# Designing a helical minibinder against an ESAT-6-like protein

An extended helical surface poses a chemical problem: a partner must cover a long strip of nonpolar side chains while accommodating the charged and polar groups along its edges. The target here, an ESAT-6-like protein from Propionibacteriaceae, presents such a surface to a 91-residue minibinder with two interface helices. All structures and outcomes below are computed, and none is measured in an assay.

Target sequence: MSDKSVDRAAMHKATQQIEAKHQQIHQLQTRLQGQMTDLASRWHGNASTAFQQGYGQFDTEFEKVKQGLDKIHTSLVETLREYGAREEENQATANQIAGLIG

Starting binder: DDDDDEDEPFEEPVKVLDELAHRFFESFPKFAKKLRDAAKDNPDFKDEFEPFIDVGDEFLDIFKDVIKVLREADDDDDDEEEEEEEKKKKK

Computed backbone of the complex, before any changes:
């Protein structure tokens, strides 16, 4: 066991902050999608179609970035759960030994 | 092979973060070029292109915050107290 204990409060805070950044990314994406829809309603022709295609390719990668933040969040939550489970196991073992001695 | 060491809680998030950076820096310059070309060729829609111009900066700010969050959560010794004192002294 390491001399440095895991700061679960700091990890919990990081989890909340990552969720907030995911929400900010989602809001940015939604705003851009709305702006693209508005632009497409006013601007027509081959140049507009080419721009829309370029935006669509970028938006696909933007969606993957948003999903990646979900993965980061899930990884942090899972790590928190692992440390909590490890601490519960250690306590149960100590209680078992105390019961046997008594 | 160091990949079987499970005492590093931020290794997976950092790997995902590296992938996200690669995806963004591969895709955004291509879109930025299309945006610049469209704005140059279609000055009547200059105002309609403005919201797309800032997207790179807004994304980078959010991405930098994610890096900072992961770095601060990984760096859990006594740096938080020292960092706060240094910021106050610098002001």
């Amino acid at each position: 066991m390491s001399d440095k204990s895991v700061d679960r409060a700091a990890m919990h805070k990081a989890t909340q902050q990552i969720e907030a950044k995911h929400q900010q990314i989602h809001q940015l994406q939604t705003r851009l999608q709305g702006q693209m829809t508005d632009l497409a309603s006013r601007w027509h022709g081959n140049a507009s179609t080419a721009f829309q295609q370029g935006y669509g390719q970028f938006d696909t990668e933007f969606e993957k970035v948003k999903q990646g933040l979900d993965k980061i969040h899930t990884s942090l939550v899972e790590t928190l759960r692992e440390y909590g489970a490890r601490e519960e196991e250690n306590q149960a073992t100590a209680n078992q030994i105390a019961g046997l001695i008594g | 092979d160091d990949d079987d060491d499970e005492d590093e809680p931020f290794e997976e998030p950092v790997k995902v973060l590296d992938e996200l950076a690669h995806r963004f820096f591969e895709s955004f310059p291509k879109f930025a070029k299309k945006l610049r070309d469209a704005a140059k060729d279609n000055p009547d829609f200059k105002d309609e292109f403005e919201p797309f111009i800032d997207v790179g900066d807004e994304f980078l700010d959010i991405f930098k915050d994610v890096i900072k969050v992961l770095r601060e959560a990984d760096d859990d010794d006594d740096d938080e107290e020292e960092e706060e004192e240094e910021k106050k002294k610098k002001k």

Each variant carries two binder mutations and is compared with the incumbent, the best design so far. Because the mutations come in pairs, explanations are inferences.

## The middle of the interface

The first variant combines F31L and E58Q, and the predicted effect on binding is strongly unfavorable. In the incumbent, Phe31 of the first helix lies against target Phe51, Gly54, Tyr55 and Phe58. On the second helix, binder Glu58 touches target Leu28 and forms a salt bridge with target Arg31. The variant gives up both ring and charge, and has no reliable bound structure.

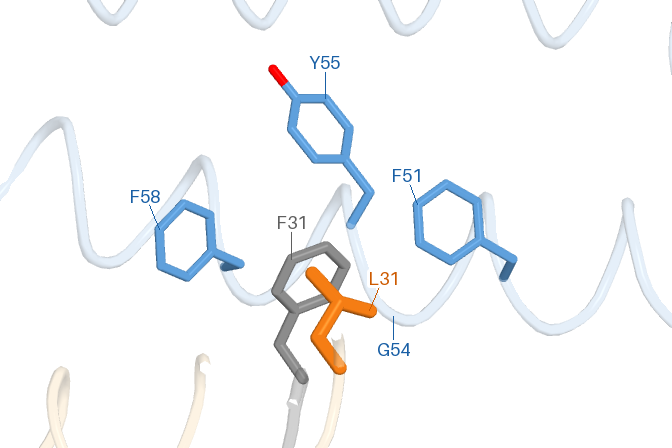
F31L beside target Phe51, Gly54, Tyr55 and Phe58, with the old side chain gray, the new one orange and the target blue. In every panel, a dashed line is a polar contact in that particular model; the text follows the consensus of the predictions, so the two can differ.

With L20F and F31Q, predicted engagement with the target fades sharply. Binder Leu20, in the first helix, normally rests on target Val65 and Gly68, where a ring might crowd the backbone. Glutamine at 31 would put a polar amide among aromatics. The model cannot place this variant confidently, so neither explanation can be checked.

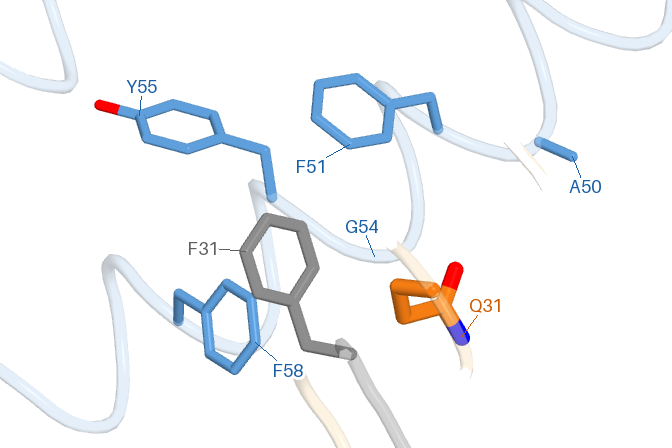
F31Q with target Phe51, Gly54, Tyr55 and Phe58.

The P13A, F59Q variant is predicted to perform far worse than the incumbent. Binder Pro13, early in the first helix, meets target Ile72 and Ser75, while Phe59 of the second helix covers target Ile25, Phe62 and Val65. No dependable complex emerges, plausibly because burying glutamine there costs hydration without supplying hydrogen-bond partners.

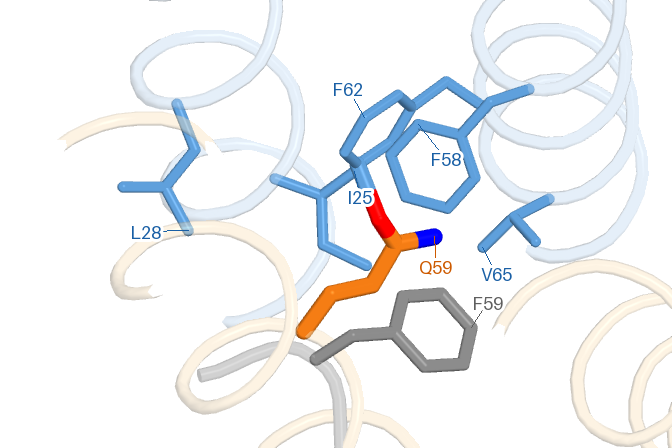
F59Q with target Ile25, Phe62 and Val65.

## The connecting loop and aromatic contacts

Upon P9A and F45L, the modelled complex forms less readily. Binder Pro9, ahead of the first helix, only grazes target Thr79 and Tyr83, and alanine makes no lasting contact. In the loop between the helices, Leu45 keeps phenylalanine's target neighbors, Leu39, Arg42 and Trp43, but may cover them less fully. The salt bridge from binder Arg23 to target Glu61 also disappears.

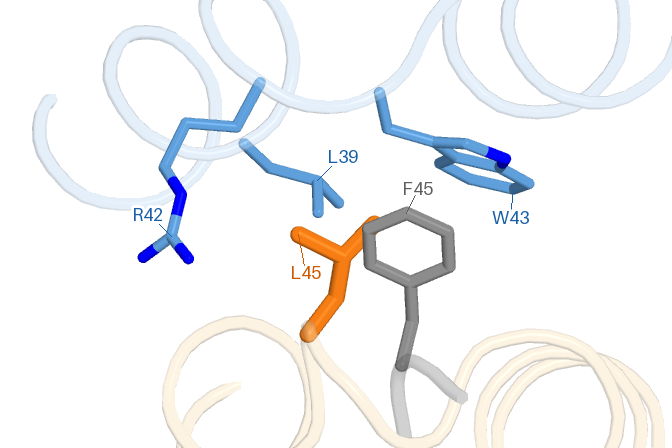
F45L with target Leu39, Arg42 and Trp43.

Together, F31Q and F52K greatly lower predicted binding. Binder Phe52, in the second helix, lies on target Leu32, Gln35, Met36 and Tyr55, sharing that tyrosine with binder Phe31. Replacing both rings with an amide and a charge probably dismantles one continuous nonpolar patch, and no trustworthy arrangement is found.

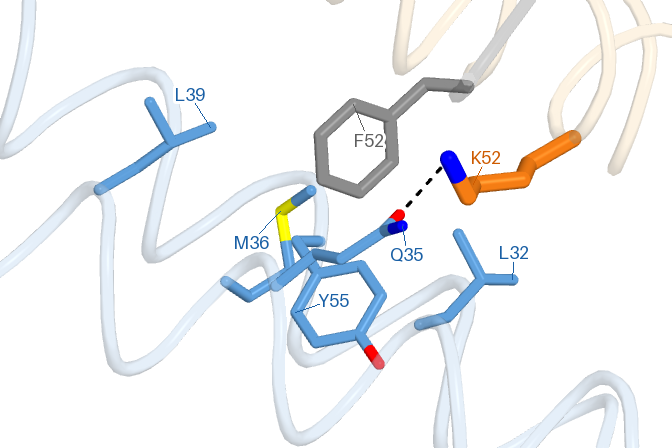
F52K with target Leu32, Gln35, Met36 and Tyr55.

The F31L, V69T variant is predicted to be affinity-lowering. Binder Leu31 retains target Phe51, Gly54 and Phe58 but misses Tyr55. Late in the second helix, Val69 contacts target Ala14, Gln17 and Ile18; threonine adds a hydrogen bond to Gln17 and loses Ile18. The new bond apparently does not repay the lost packing.

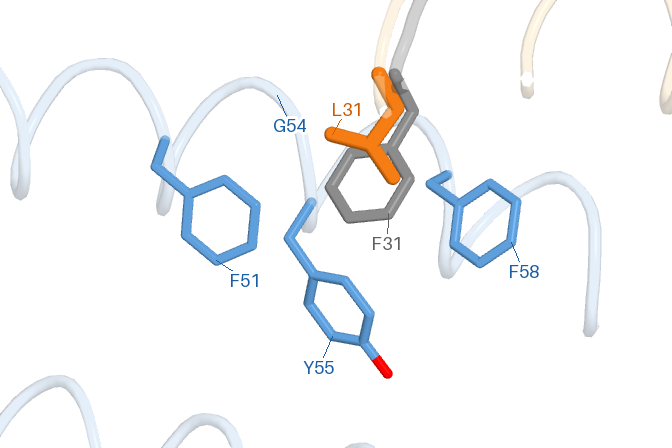
F31L with target Phe51, Gly54, Tyr55 and Phe58.

For F59N with L70V, the computed verdict is strongly unfavorable. Asparagine, like glutamine earlier, is a polar replacement for the binder ring that covers target Ile25, Phe62 and Val65. Valine shortens binder Leu70, which reaches target Ile72 and Leu76. Both could leave nonpolar surface unfilled, although the bound structure is too uncertain to show it.

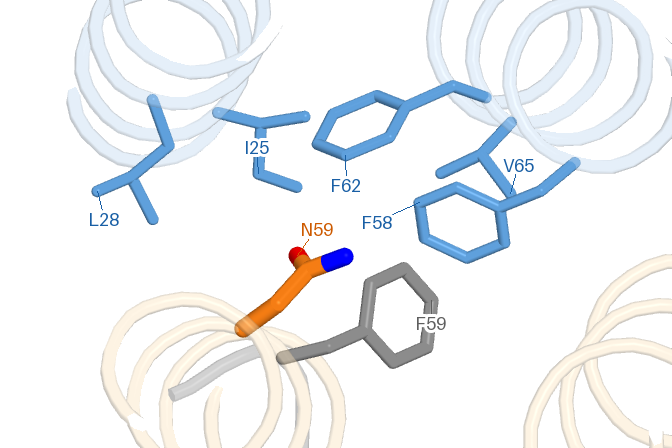
F59N with target Ile25, Phe62 and Val65.

With P13L and F31Y, modelled engagement falls steeply. Binder Leu13 keeps target Ile72 but loses Ser75, while Tyr31 retains all of phenylalanine's neighbors. Tyrosine's hydroxyl may be awkward to bury, but these small contact changes do not explain so large a decline.

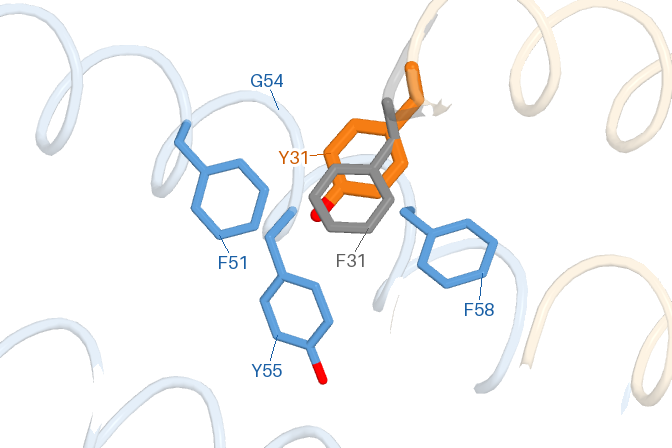
F31Y with target Phe51, Gly54, Tyr55 and Phe58.

## Along the flanks of the helices

The L17V, E48V variant is expected to perform far worse than the incumbent. Binder Leu17 touches target Ile72, and binder Glu48, early in the second helix, lies on target Leu39 and pairs with Arg42. Valine is shorter than either, cannot form the salt bridge and is less suited to helices. The binder's position becomes uncertain.

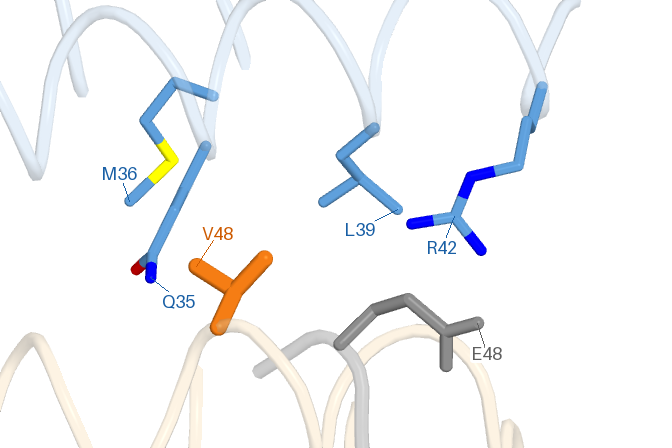
E48V with target Leu39 and Arg42.

Upon F31Y and V66M, the complex is predicted to form less readily. Methionine keeps the contacts that binder Val66 makes with target Ile18, Lys21 and Leu69. This time binder Tyr31 loses target Phe51, suggesting that the hydroxyl may shift the ring, although a cost from the longer methionine cannot be excluded.

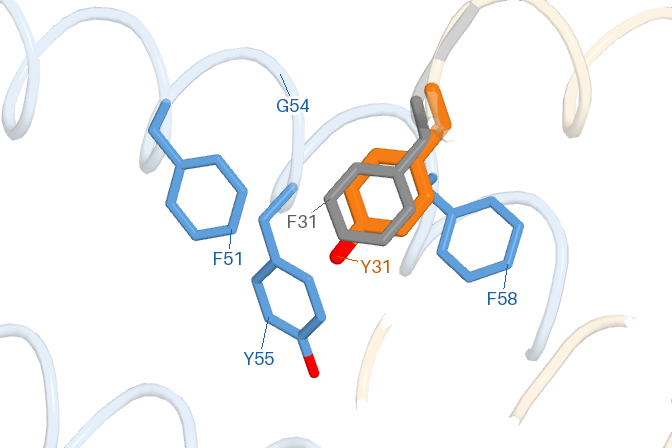
F31Y with target Phe51, Gly54, Tyr55 and Phe58.

Here P13M and D65W sharply lower computed binding. Methionine replaces the compact binder proline beside target Ile72 and Ser75. Tryptophan removes the salt bridge between binder Asp65, in the second helix, and target Lys21. Both add bulk, and the model settles on no convincing complex.

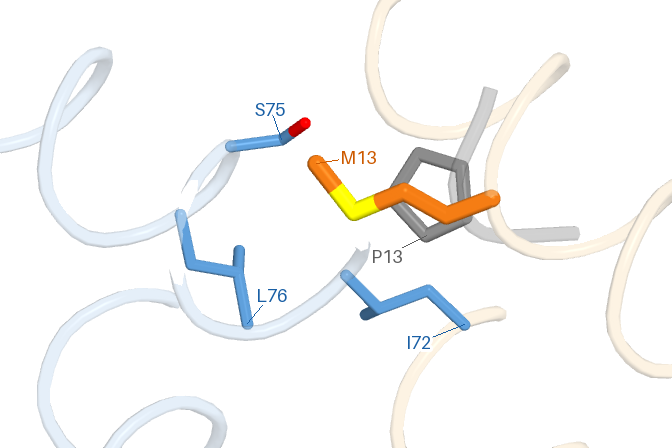
P13M with target Ile72, Ser75 and Leu76.

The P13R, D65K variant is classed as lowering predicted affinity. Binder Arg13 trades proline's packing for hydrogen bonds to target Ser75 and the backbone of target Lys71. Binder Lys65 still touches target Lys21, but attraction becomes repulsion. That reversal and the lost packing may outweigh the new bonds.

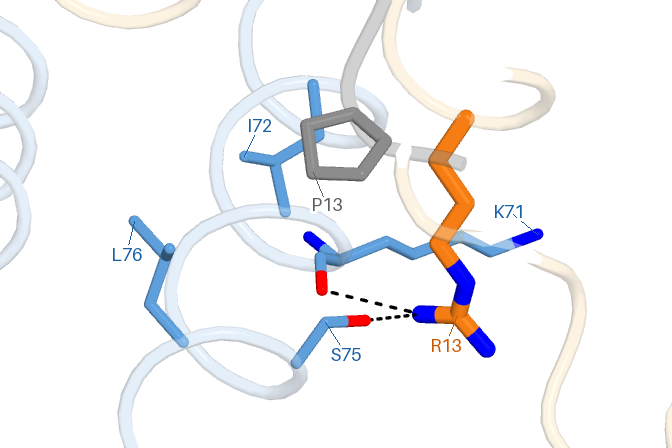
P13R with target Lys71, Ile72 and Ser75.

For S27P with K34E, both in the first helix, the prediction is unfavorable. Binder Pro27 touches target Glu61 as serine does, but lacks the backbone NH needed for helical hydrogen bonding. Binder Lys34 rests on target Gly54, whereas glutamate only skims Gly54 and Phe51. Helix strain and poorer packing are both plausible causes.

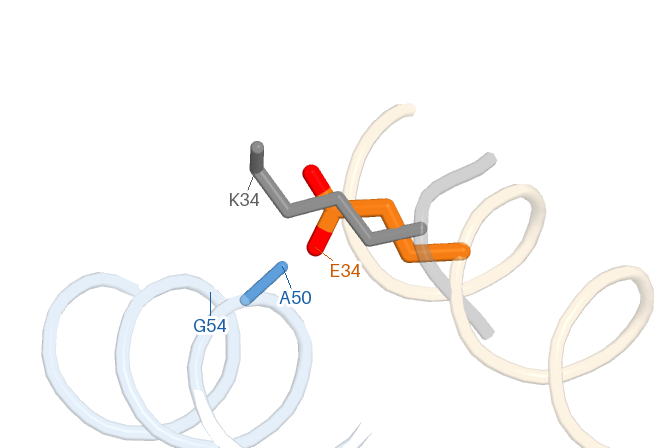
K34E with target Ala50 and Gly54.

With F31Y and E58D, predicted engagement weakens greatly. Tyrosine again brings a hydroxyl to the target's aromatic patch. Aspartate preserves the charge of binder Glu58 but is one methylene shorter, so it may reach target Leu28 and Arg31 poorly. There is no reliable structure to confirm this.

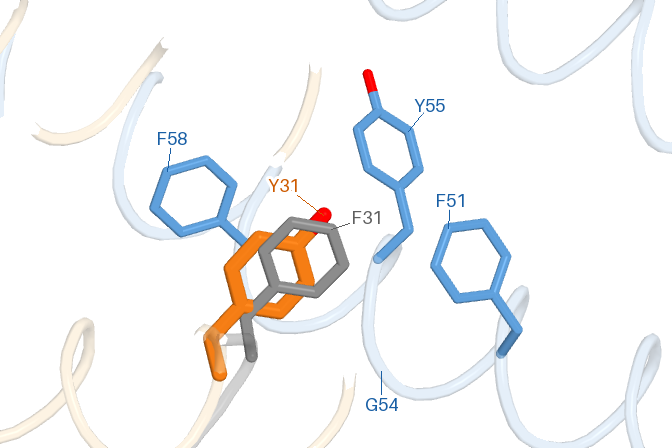
F31Y with target Phe51, Gly54, Tyr55 and Phe58.

## The helix ends and chain termini

The L17K, V69P variant performs far worse than the incumbent in the prediction. Binder Lys17 scarcely reaches target Ile72, and binder Pro69 loses target Ala14 and Ile18, merely brushing Gln17. Binder Phe10, Pro13 and Phe24 lose target contacts too. A charge facing nonpolar surface, together with a helix-breaking proline, probably loosens this whole end.

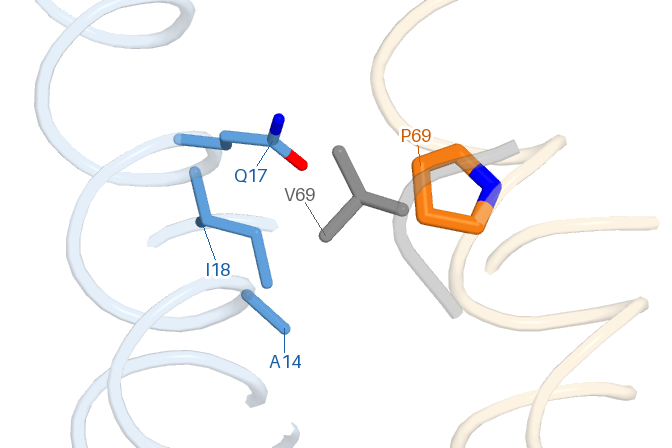
V69P with target Ala14, Gln17 and Ile18.

Upon D1S and E80R, the modelled complex forms more readily, and both mutations are carried into a new incumbent. These positions lie in the binder's tails and make no persistent target contact before or after. Elsewhere, binder Leu20 gains packing with target Lys64 and binder Arg23 with target Glu61, while binder Val55 loses target Leu28. Reducing the binder's considerable negative charge may help, but the contacts offer no direct explanation.

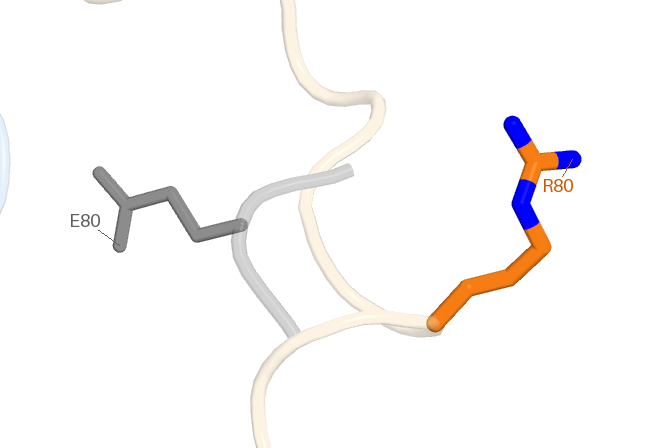
E80R, with the old binder laid onto the new pose and no target residue near enough to draw.

Added to this incumbent, K34I and V69I raise predicted binding, and both are kept. Binder Ile34 packs against target Phe51, whereas lysine rests on Gly54. Binder Ile69 retains valine's contacts with target Ala14, Gln17 and Ile18 while offering one more carbon. Greater nonpolar coverage would fit the poorer results of variants containing Glu34, Thr69 or Pro69, though neither isoleucine can be credited alone.

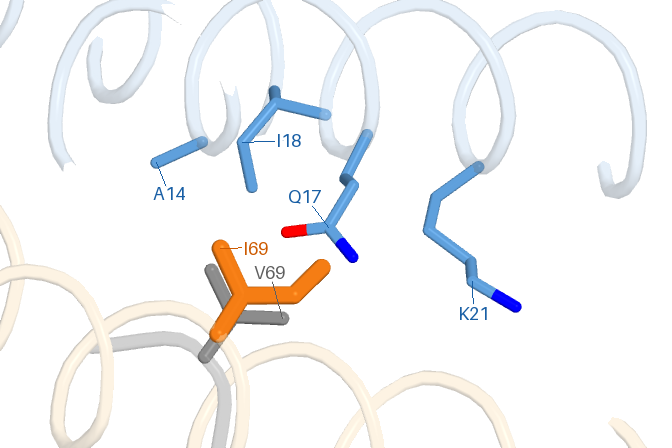
V69I with target Ala14, Gln17 and Ile18.

## The complete interface

The best design carries D1S, K34I, V69I and E80R. Its interface is modelled confidently, and it is predicted to bind far better than the starting design.

Final binder: SDDDDEDEPFEEPVKVLDELAHRFFESFPKFAKILRDAAKDNPDFKDEFEPFIDVGDEFLDIFKDVIKILREADDDDDDREEEEEEKKKKK

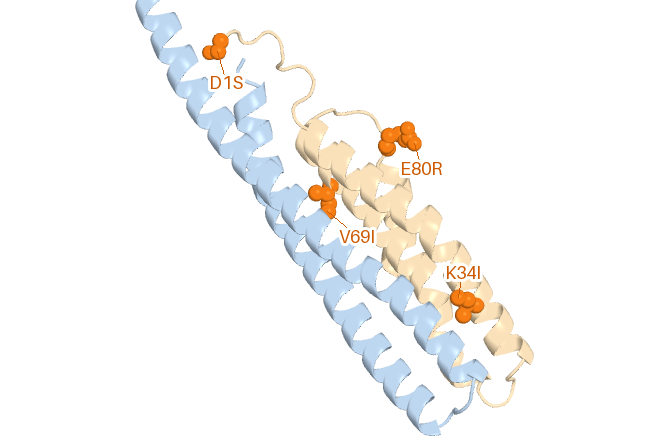
The final complex, with the target pale blue, the binder pale orange and side chains that differ from the start as orange spheres.

The predictions favor a continuous nonpolar face built around binder Phe31, Phe52 and Phe59. The first two cover the target's Phe51 and Tyr55 region, and the third covers target Ile25, Phe62 and Val65. Phenylalanine is also favored at binder position 45, beside target Trp43. Around these rings, the preferred binder residues are aliphatic: Ile34 against target Phe51, Ile69 against Ile18, Leu20 against Val65, Leu70 against Leu76 and compact Pro13 against Ile72.

At the edges, the predictions favor complementary charges, with binder Arg23, Glu48 and Asp65 facing target Glu61, Arg42 and Lys21, respectively. They disfavor replacing the central phenylalanines, even with tyrosine or leucine at 31, and exchanging nonpolar packing for hydrogen bonds. They also argue against a positive charge opposite target Lys21 and against new prolines within the binder's helices.